The target is a DnaJ C-terminal domain-containing protein from Francisella tularensis, and the sequence used here may represent a single domain of it.

Target sequence: LYVQIIIKEHKIFERRYINIYCEMPISFTKACLGGDIKVPTLEGEVVLKVVPETQTGKVFRLREKGLKSLRGHRRGDLLCKVVVET

The binder is a helical minibinder of 92 residues, with this starting sequence: SLAARMRLKKGLFRVIRLYRNGTIKDIRDVVRAFLRVLRRHGQRVSPALEREMWRIADRWARIGGPNPSASQKRKALEELLEVVAQVMRANA

Here is the predicted structure of the unmutated complex.
């Protein structure tokens, strides 16, 4: 149960080695016109600029927002897939 | 279907592009174009939602005049697209 609570707090991220993946819903209006969205990261929120006419399924790479390797020499990325809501 | 929704969205994107680049100059023509795209793709537009689109267009026509700024065009589109989204939700 305790482990489930910790995992629940990170459920929007899926891990693959040092990279993490998430899906972010964006509004239809934002997808059409573009604009800024707040993307959660392990270290808080960052602003991602979405281009006009963004299609559902587009993936944005947020560099160095993933996990550190065991040796601490490299940091993975956050790969953010946007999902357009209607 | 997913493909049908993508075709609907592409039609709406085209209207937006034509307004932003100046090909469509009158915001009321944007409403006409949006309604045509929605209806062509099987979307029913309630009288109330259509009235809201016209109300928005009339207001922004007064604010922006014949040559609205890019910022004014964006704000007008934001308001119209919220109504379009409501139409699409009502048809889901």

The site on the target includes a helical stretch bearing Phe28, Thr29, Ala31, Cys32 and Leu33, followed by Gly34 and Gly35. It also takes in the loop from Pro52 to Thr56, and Val84 and Thr86 at the end of the chain. The binder faces it with helices 1 and 4. Every structure and outcome below reflects how a predictive model sees the interface, and none is a laboratory measurement.

The first candidate is R5Q/L18R/A92Q, and all told it is predicted to bind more strongly than the starting design. At the binder's C terminus, Ala92 has no stable contact, whereas the longer, polar Gln92 hydrogen-bonds to target Thr86. In helix 1, position 5 gives up a glancing contact with that threonine, and position 18 stays off the target. The new bond is a plausible source of the gain, though the changes arrive together. This candidate becomes the current lead.

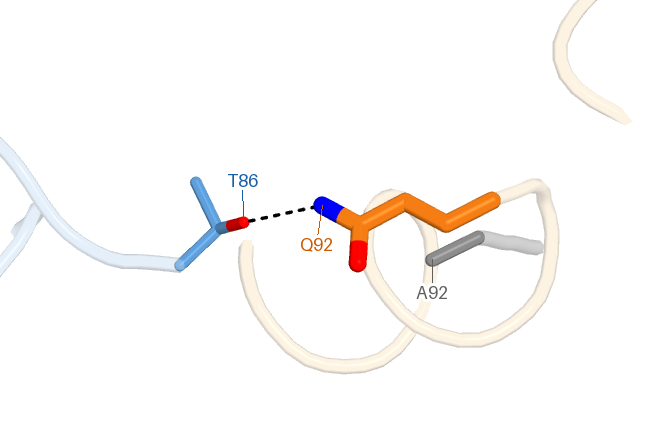
A92Q beside target Thr86, with the old side chain in gray, the new one in orange and the target in blue. Each close-up shows one of several predicted models, with close polar atoms joined by dashes; the text follows the consensus of the predictions, so the two can differ.

Carrying R74D, the design is predicted to be a weaker binder than the current lead. Arg74, in binder helix 4, lies against target Leu33 and hydrogen-bonds to the backbone of Leu33 and Gly34. Aspartate only grazes Leu33, and binder Glu78 loses its contact there too. Beyond the lost contacts, a negative charge may sit poorly near the target's backbone carbonyls. The change is dropped.

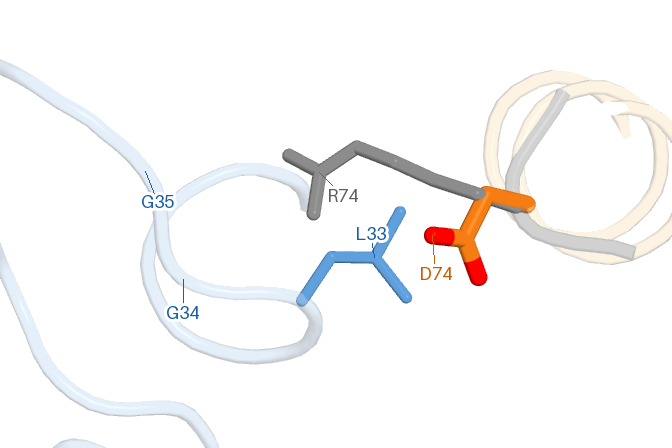
R74D with target Leu33, Gly34 and Gly35.

Applied to the current lead, R17Y/R74L/V84R is predicted to be highly detrimental to binding. In helix 1, Tyr17 touches target Glu53 but cannot keep arginine's salt bridge to it. In helix 4, Leu74 loses the hydrogen bonds to the target backbone, while Arg84 settles against target Phe28. New hydrogen bonds from binder Gln5 and Lys9 do not compensate. The lost charge pair may matter, but no single change can be blamed.

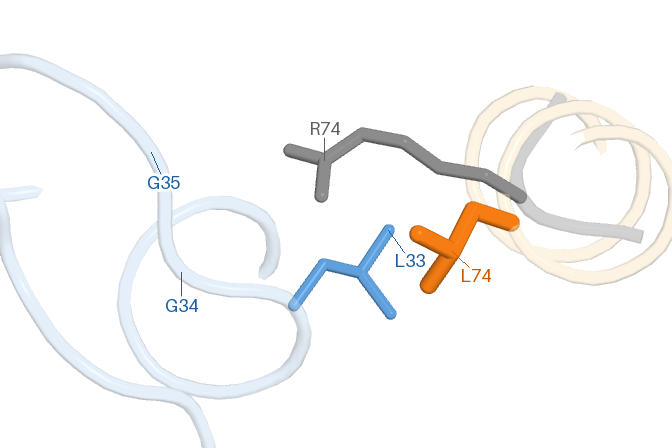
R74L next to target Leu33, Gly34 and Gly35.

With L77Y, the predicted affinity for the target falls sharply. Leu77 in binder helix 4 normally rests against target Leu33, one aliphatic side chain on another. The variant cannot be placed reliably on the target, so its contacts are unknown. A reasonable inference is that this spot has no room for a large ring with a polar tip.

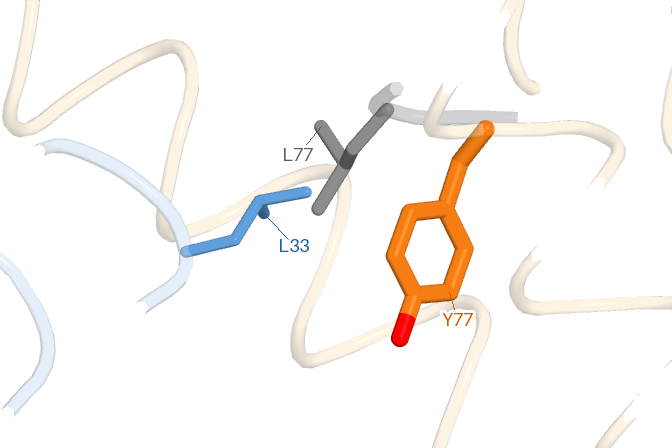
L77Y and target Leu33.

All told, the M88W variant is modelled as binding much more weakly. Tryptophan in helix 4 reaches the same target residues as methionine, Phe28 and Thr86. However, binder Ala85 comes away from Phe28, and binder Gln92 loses its hydrogen bond to Thr86. The rigid indole may hold the surfaces apart where flexible methionine lets them close.

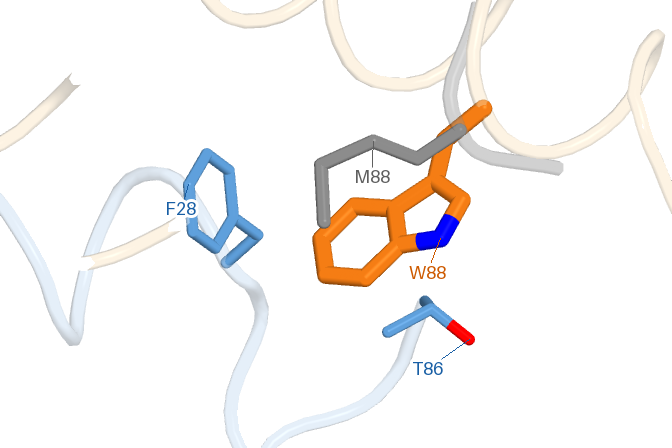
M88W with target Phe28 and Thr86.

Carrying R17D/E78R/R89A, the design is expected to be a far weaker binder than the current lead. Binder Asp17 puts a negative charge near target Glu53, turning a salt bridge into a likely repulsion. In helix 4, Arg78 keeps target Thr29 but not Leu33, and Ala89 loses arginine's packing and backbone hydrogen bond with target Thr86. Binder Glu82 also stops bonding to Thr29. Several of these losses could contribute.

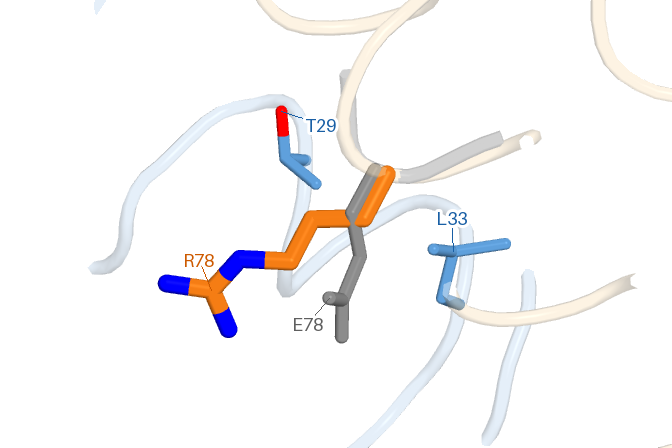
E78R near target Thr29 and Leu33.

On its own, R89Y is predicted to be detrimental to binding. Tyrosine, late in helix 4, still lies against target Thr86, but arginine's hydrogen bond to that residue's backbone is gone. This suggests that contact alone is not enough here, and that a long, positively charged donor suits the end of the target chain. Arg89 stays.

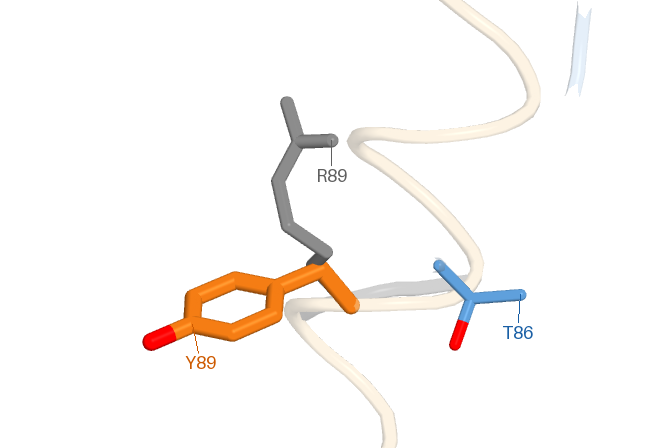
R89Y beside target Thr86.

With K9H, the computed affinity rises. Histidine in helix 1 contacts target Phe28, as lysine does, and the new contacts appear nearby. Binder Met6 gains packing and a backbone hydrogen bond with target Gln55, and binder Phe13 reaches target Thr54. The compact ring may let helix 1 sit closer to that loop. K9H joins the current lead.

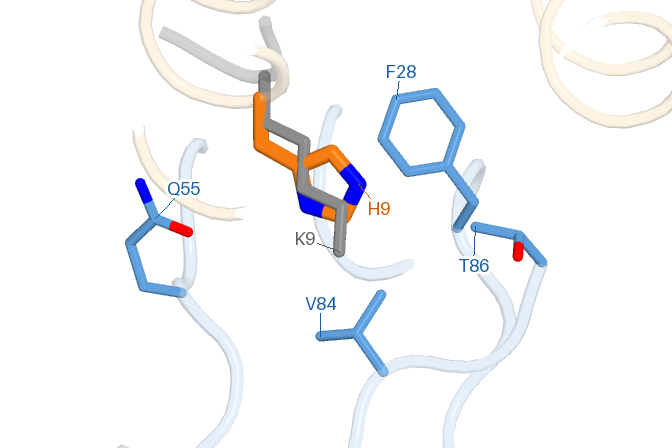
K9H among target Phe28, Gln55, Val84 and Thr86.

Taken together, the changes K10P/F13Q/R18D give weaker predicted binding. All lie in helix 1. Gln13 retains target Cys32 and Glu53 but loses phenylalanine's reach to Thr54 and Gln55. Pro10 gives up a light touch on Gln55, and position 18 remains out of contact. Binder Met6 and His9 also lose their former partners, although new contacts form near the binder's N terminus. Both the missing ring and proline's tendency to distort a helix are plausible causes.

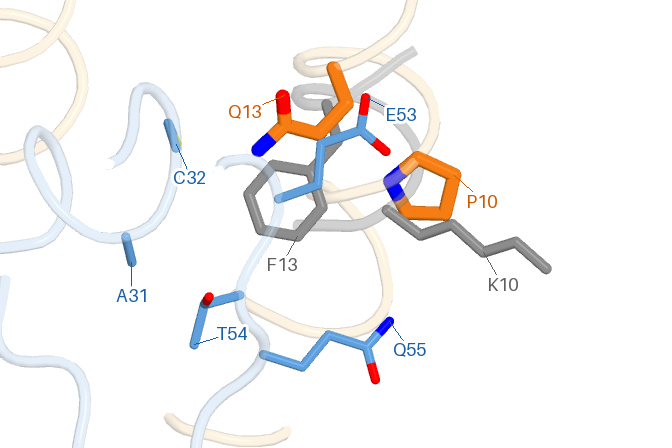
F13Q and K10P with target Ala31, Cys32, Glu53, Thr54 and Gln55.

Carrying Q5R/R17Y/L81M, the design is predicted to bind far more weakly than the current lead. Binder position 5 is peripheral either way, but Tyr17 loses the salt bridge to target Glu53 and finds no stable partner. In helix 4, Met81 keeps target Thr29 and Cys32 while trading Leu33 for Phe28. Helix 1 also loses some of its hold on target Thr54 and Gln55, so the damage may come from either helix.

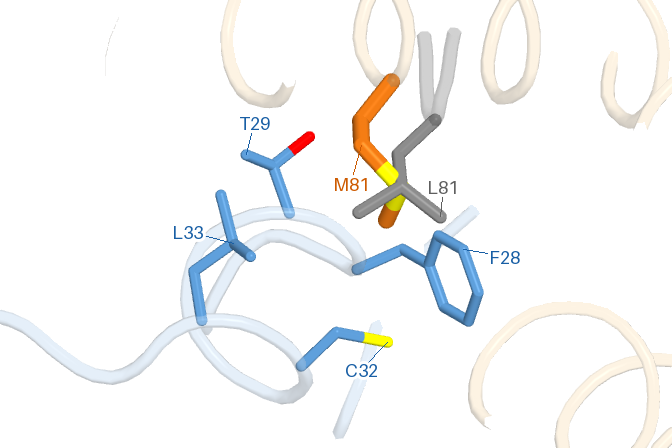
L81M with target Phe28, Thr29, Cys32 and Leu33.

Applied to the current lead, R18L is predicted to be neutral for binding. Neither side chain at this helix 1 position makes a lasting contact with the target. Since this reverses one change from the first candidate, that earlier gain more likely comes from Gln5 or Gln92 of the binder. The lead keeps Arg18.

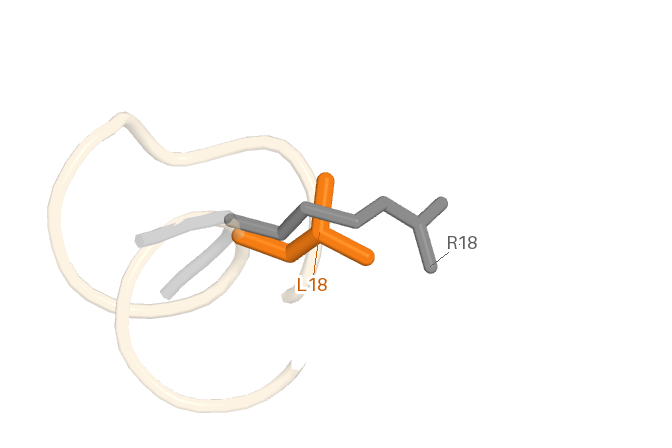
R18L, with no target residue near enough to be drawn.

With I16A, the modelled affinity rises. Ile16 in helix 1 presses on target Cys32, whereas alanine only brushes Cys32 and Leu33. In exchange, binder Phe13 gains target Phe28 and Ala31, and binder Arg17 lies closer against target Glu53, although Glu78 and Ala85 in helix 4 lose some packing. Removing a bulky, branched side chain seems to let its neighbours seat better. I16A is carried forward in the current lead.

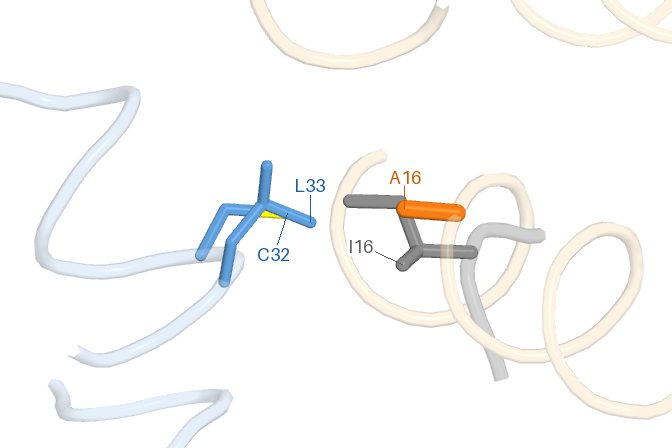
I16A beside target Cys32 and Leu33.

All told, the R20I variant is predicted to bind about as well as the current lead. Arg20 in helix 1 lies along target Leu33 and hydrogen-bonds to its backbone, while isoleucine hardly reaches it. Those contacts apparently add little net benefit, perhaps because an exposed hydrogen bond competes with water. The change is not kept.

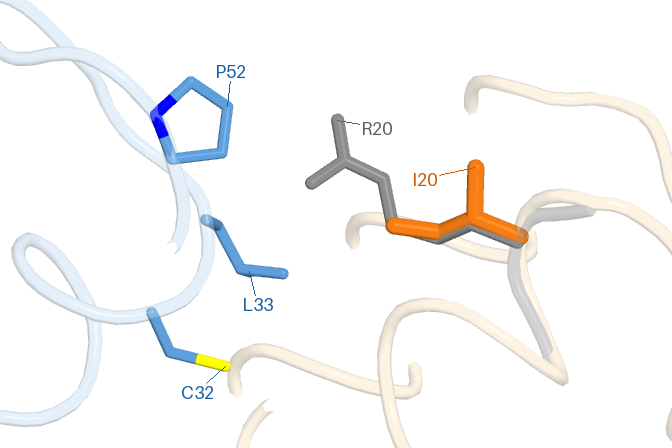
R20I with target Cys32, Leu33 and Pro52.

Carrying L81D/R89D/Q92L, the design is expected to be a much weaker binder. No dependable arrangement of the complex emerges, so only the old contacts offer clues. Binder Leu81 sits among target Phe28, Thr29, Cys32 and Leu33, where burying a carboxylate should be costly. The other changes remove the side chains that hydrogen-bond to target Thr86. Their separate effects cannot be told apart.

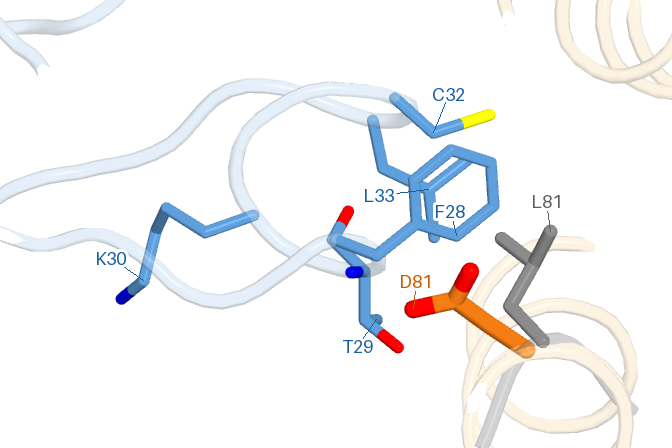
L81D laid onto the earlier design's pose, with target Phe28, Thr29, Lys30, Cys32 and Leu33.

Applied to helix 1, L12F/F13H/R17Y is predicted to be strongly detrimental. Binder Phe12 keeps leucine's contact with target Phe28. Binder His13 hydrogen-bonds to target Glu53 and touches Cys32 and Pro52, but gives up Phe28, Ala31, Thr54 and Gln55. Binder Tyr17 again forfeits the salt bridge. The new polar contact seems a poor exchange for broad packing and a charge pair.

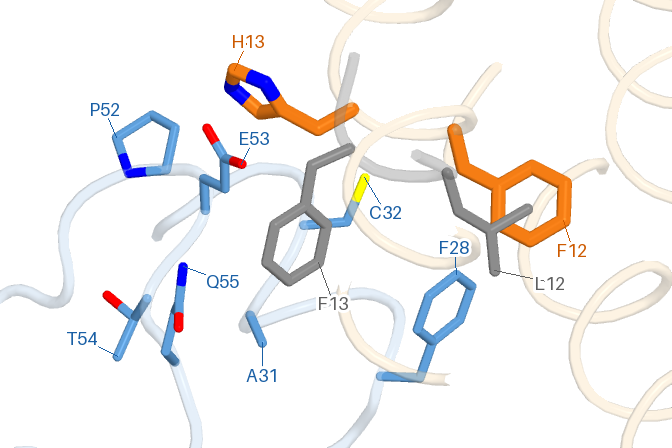
F13H and L12F with target Phe28, Ala31, Cys32 and the loop from Pro52 to Gln55.

With V84N, the predicted affinity stays about where it is. Binder position 84, in helix 4, only skims target Phe28 as either valine or asparagine. Binder Ala85 regains Phe28, while binder Phe13 and Glu82 lose contacts with target Gln55 and Thr29, respectively. The position appears marginal enough to accept a small polar group, and the lead keeps valine.

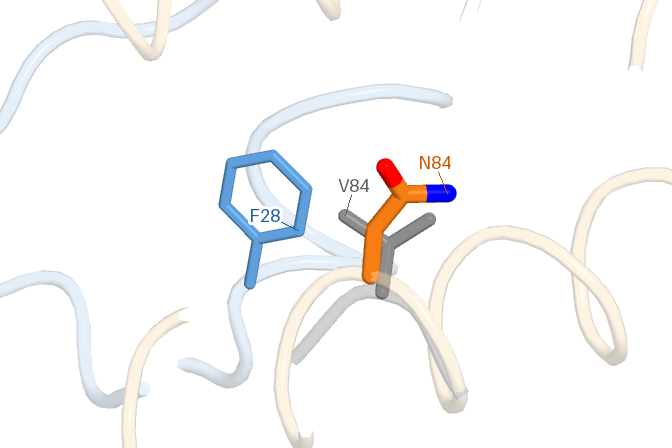
V84N near target Phe28.

Overall, the R74N variant is modelled as binding much like the current lead. Asparagine loses the backbone hydrogen bonds to target Leu33 and Gly34, while binder Glu78 regains contact with Leu33. Those bonds therefore look dispensable, at least in this lead. The earlier penalty for similarly sized aspartate may owe more to its charge, though that comparison involves a different lead. Arg74 is retained.

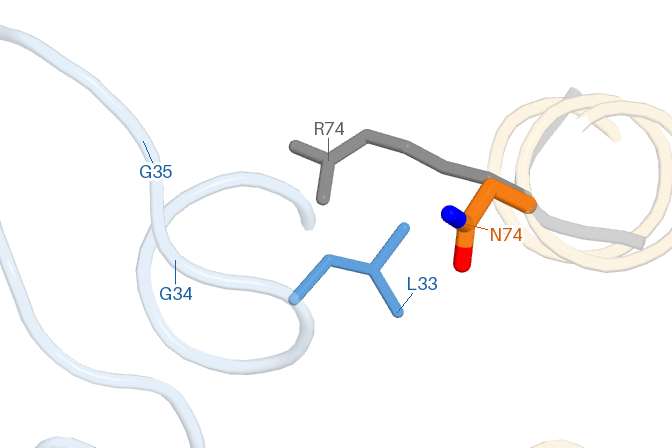
R74N with target Leu33, Gly34 and Gly35.

Carrying E78K, the design is predicted to be about as strong a binder as the current lead. Lysine in helix 4 keeps target Thr29 and adds Leu33, while binder Arg20 loses its bond to the Leu33 backbone. Tolerance of a charge reversal suggests that position 78 mainly supplies packing, and that R17D/E78R/R89A suffers chiefly from its other changes. E78K is not adopted.

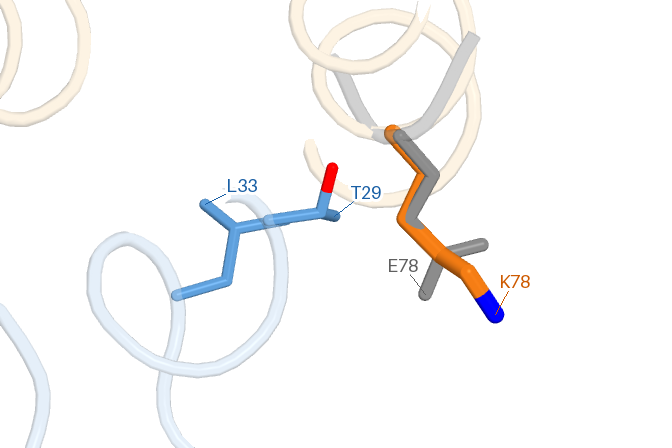
E78K beside target Thr29 and Leu33.

The best design overall carries R5Q/K9H/I16A/L18R/A92Q. It is predicted to bind far better than the starting design, and its interface is modelled with confidence.

Final sequence: SLAAQMRLHKGLFRVARRYRNGTIKDIRDVVRAFLRVLRRHGQRVSPALEREMWRIADRWARIGGPNPSASQKRKALEELLEVVAQVMRANQ

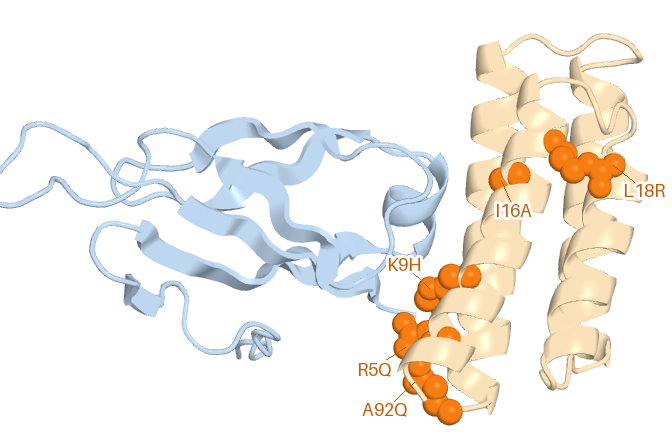
The final complex, with the target in pale blue, the binder in pale orange and the side chains that differ from the start as orange spheres.

The predictions favor a binder that covers target Phe28, Cys32 and Leu33 with well-fitted nonpolar side chains: Leu12, Phe13, Leu77, Leu81 and Met88. In helix 1 they prefer histidine at 9 and a small residue at 16, both of which accompany wider contacts for Phe13. Around this core they favor binder Arg89, and possibly Gln92, as hydrogen-bond partners for target Thr86. Binder Arg17 opposite target Glu53 also looks valuable, since every candidate lacking it fares far worse, though it is never changed alone.

Binder positions 18, 20, 74, 78 and 84 each accept at least one substitution with little predicted effect. The single changes argue against bulky aromatics at 77 and 88, aspartate at 74 and tyrosine at 89. With less certainty, the combined changes argue against acidic residues at 17, 81 and 89, polar replacements for Phe13, and proline within helix 1.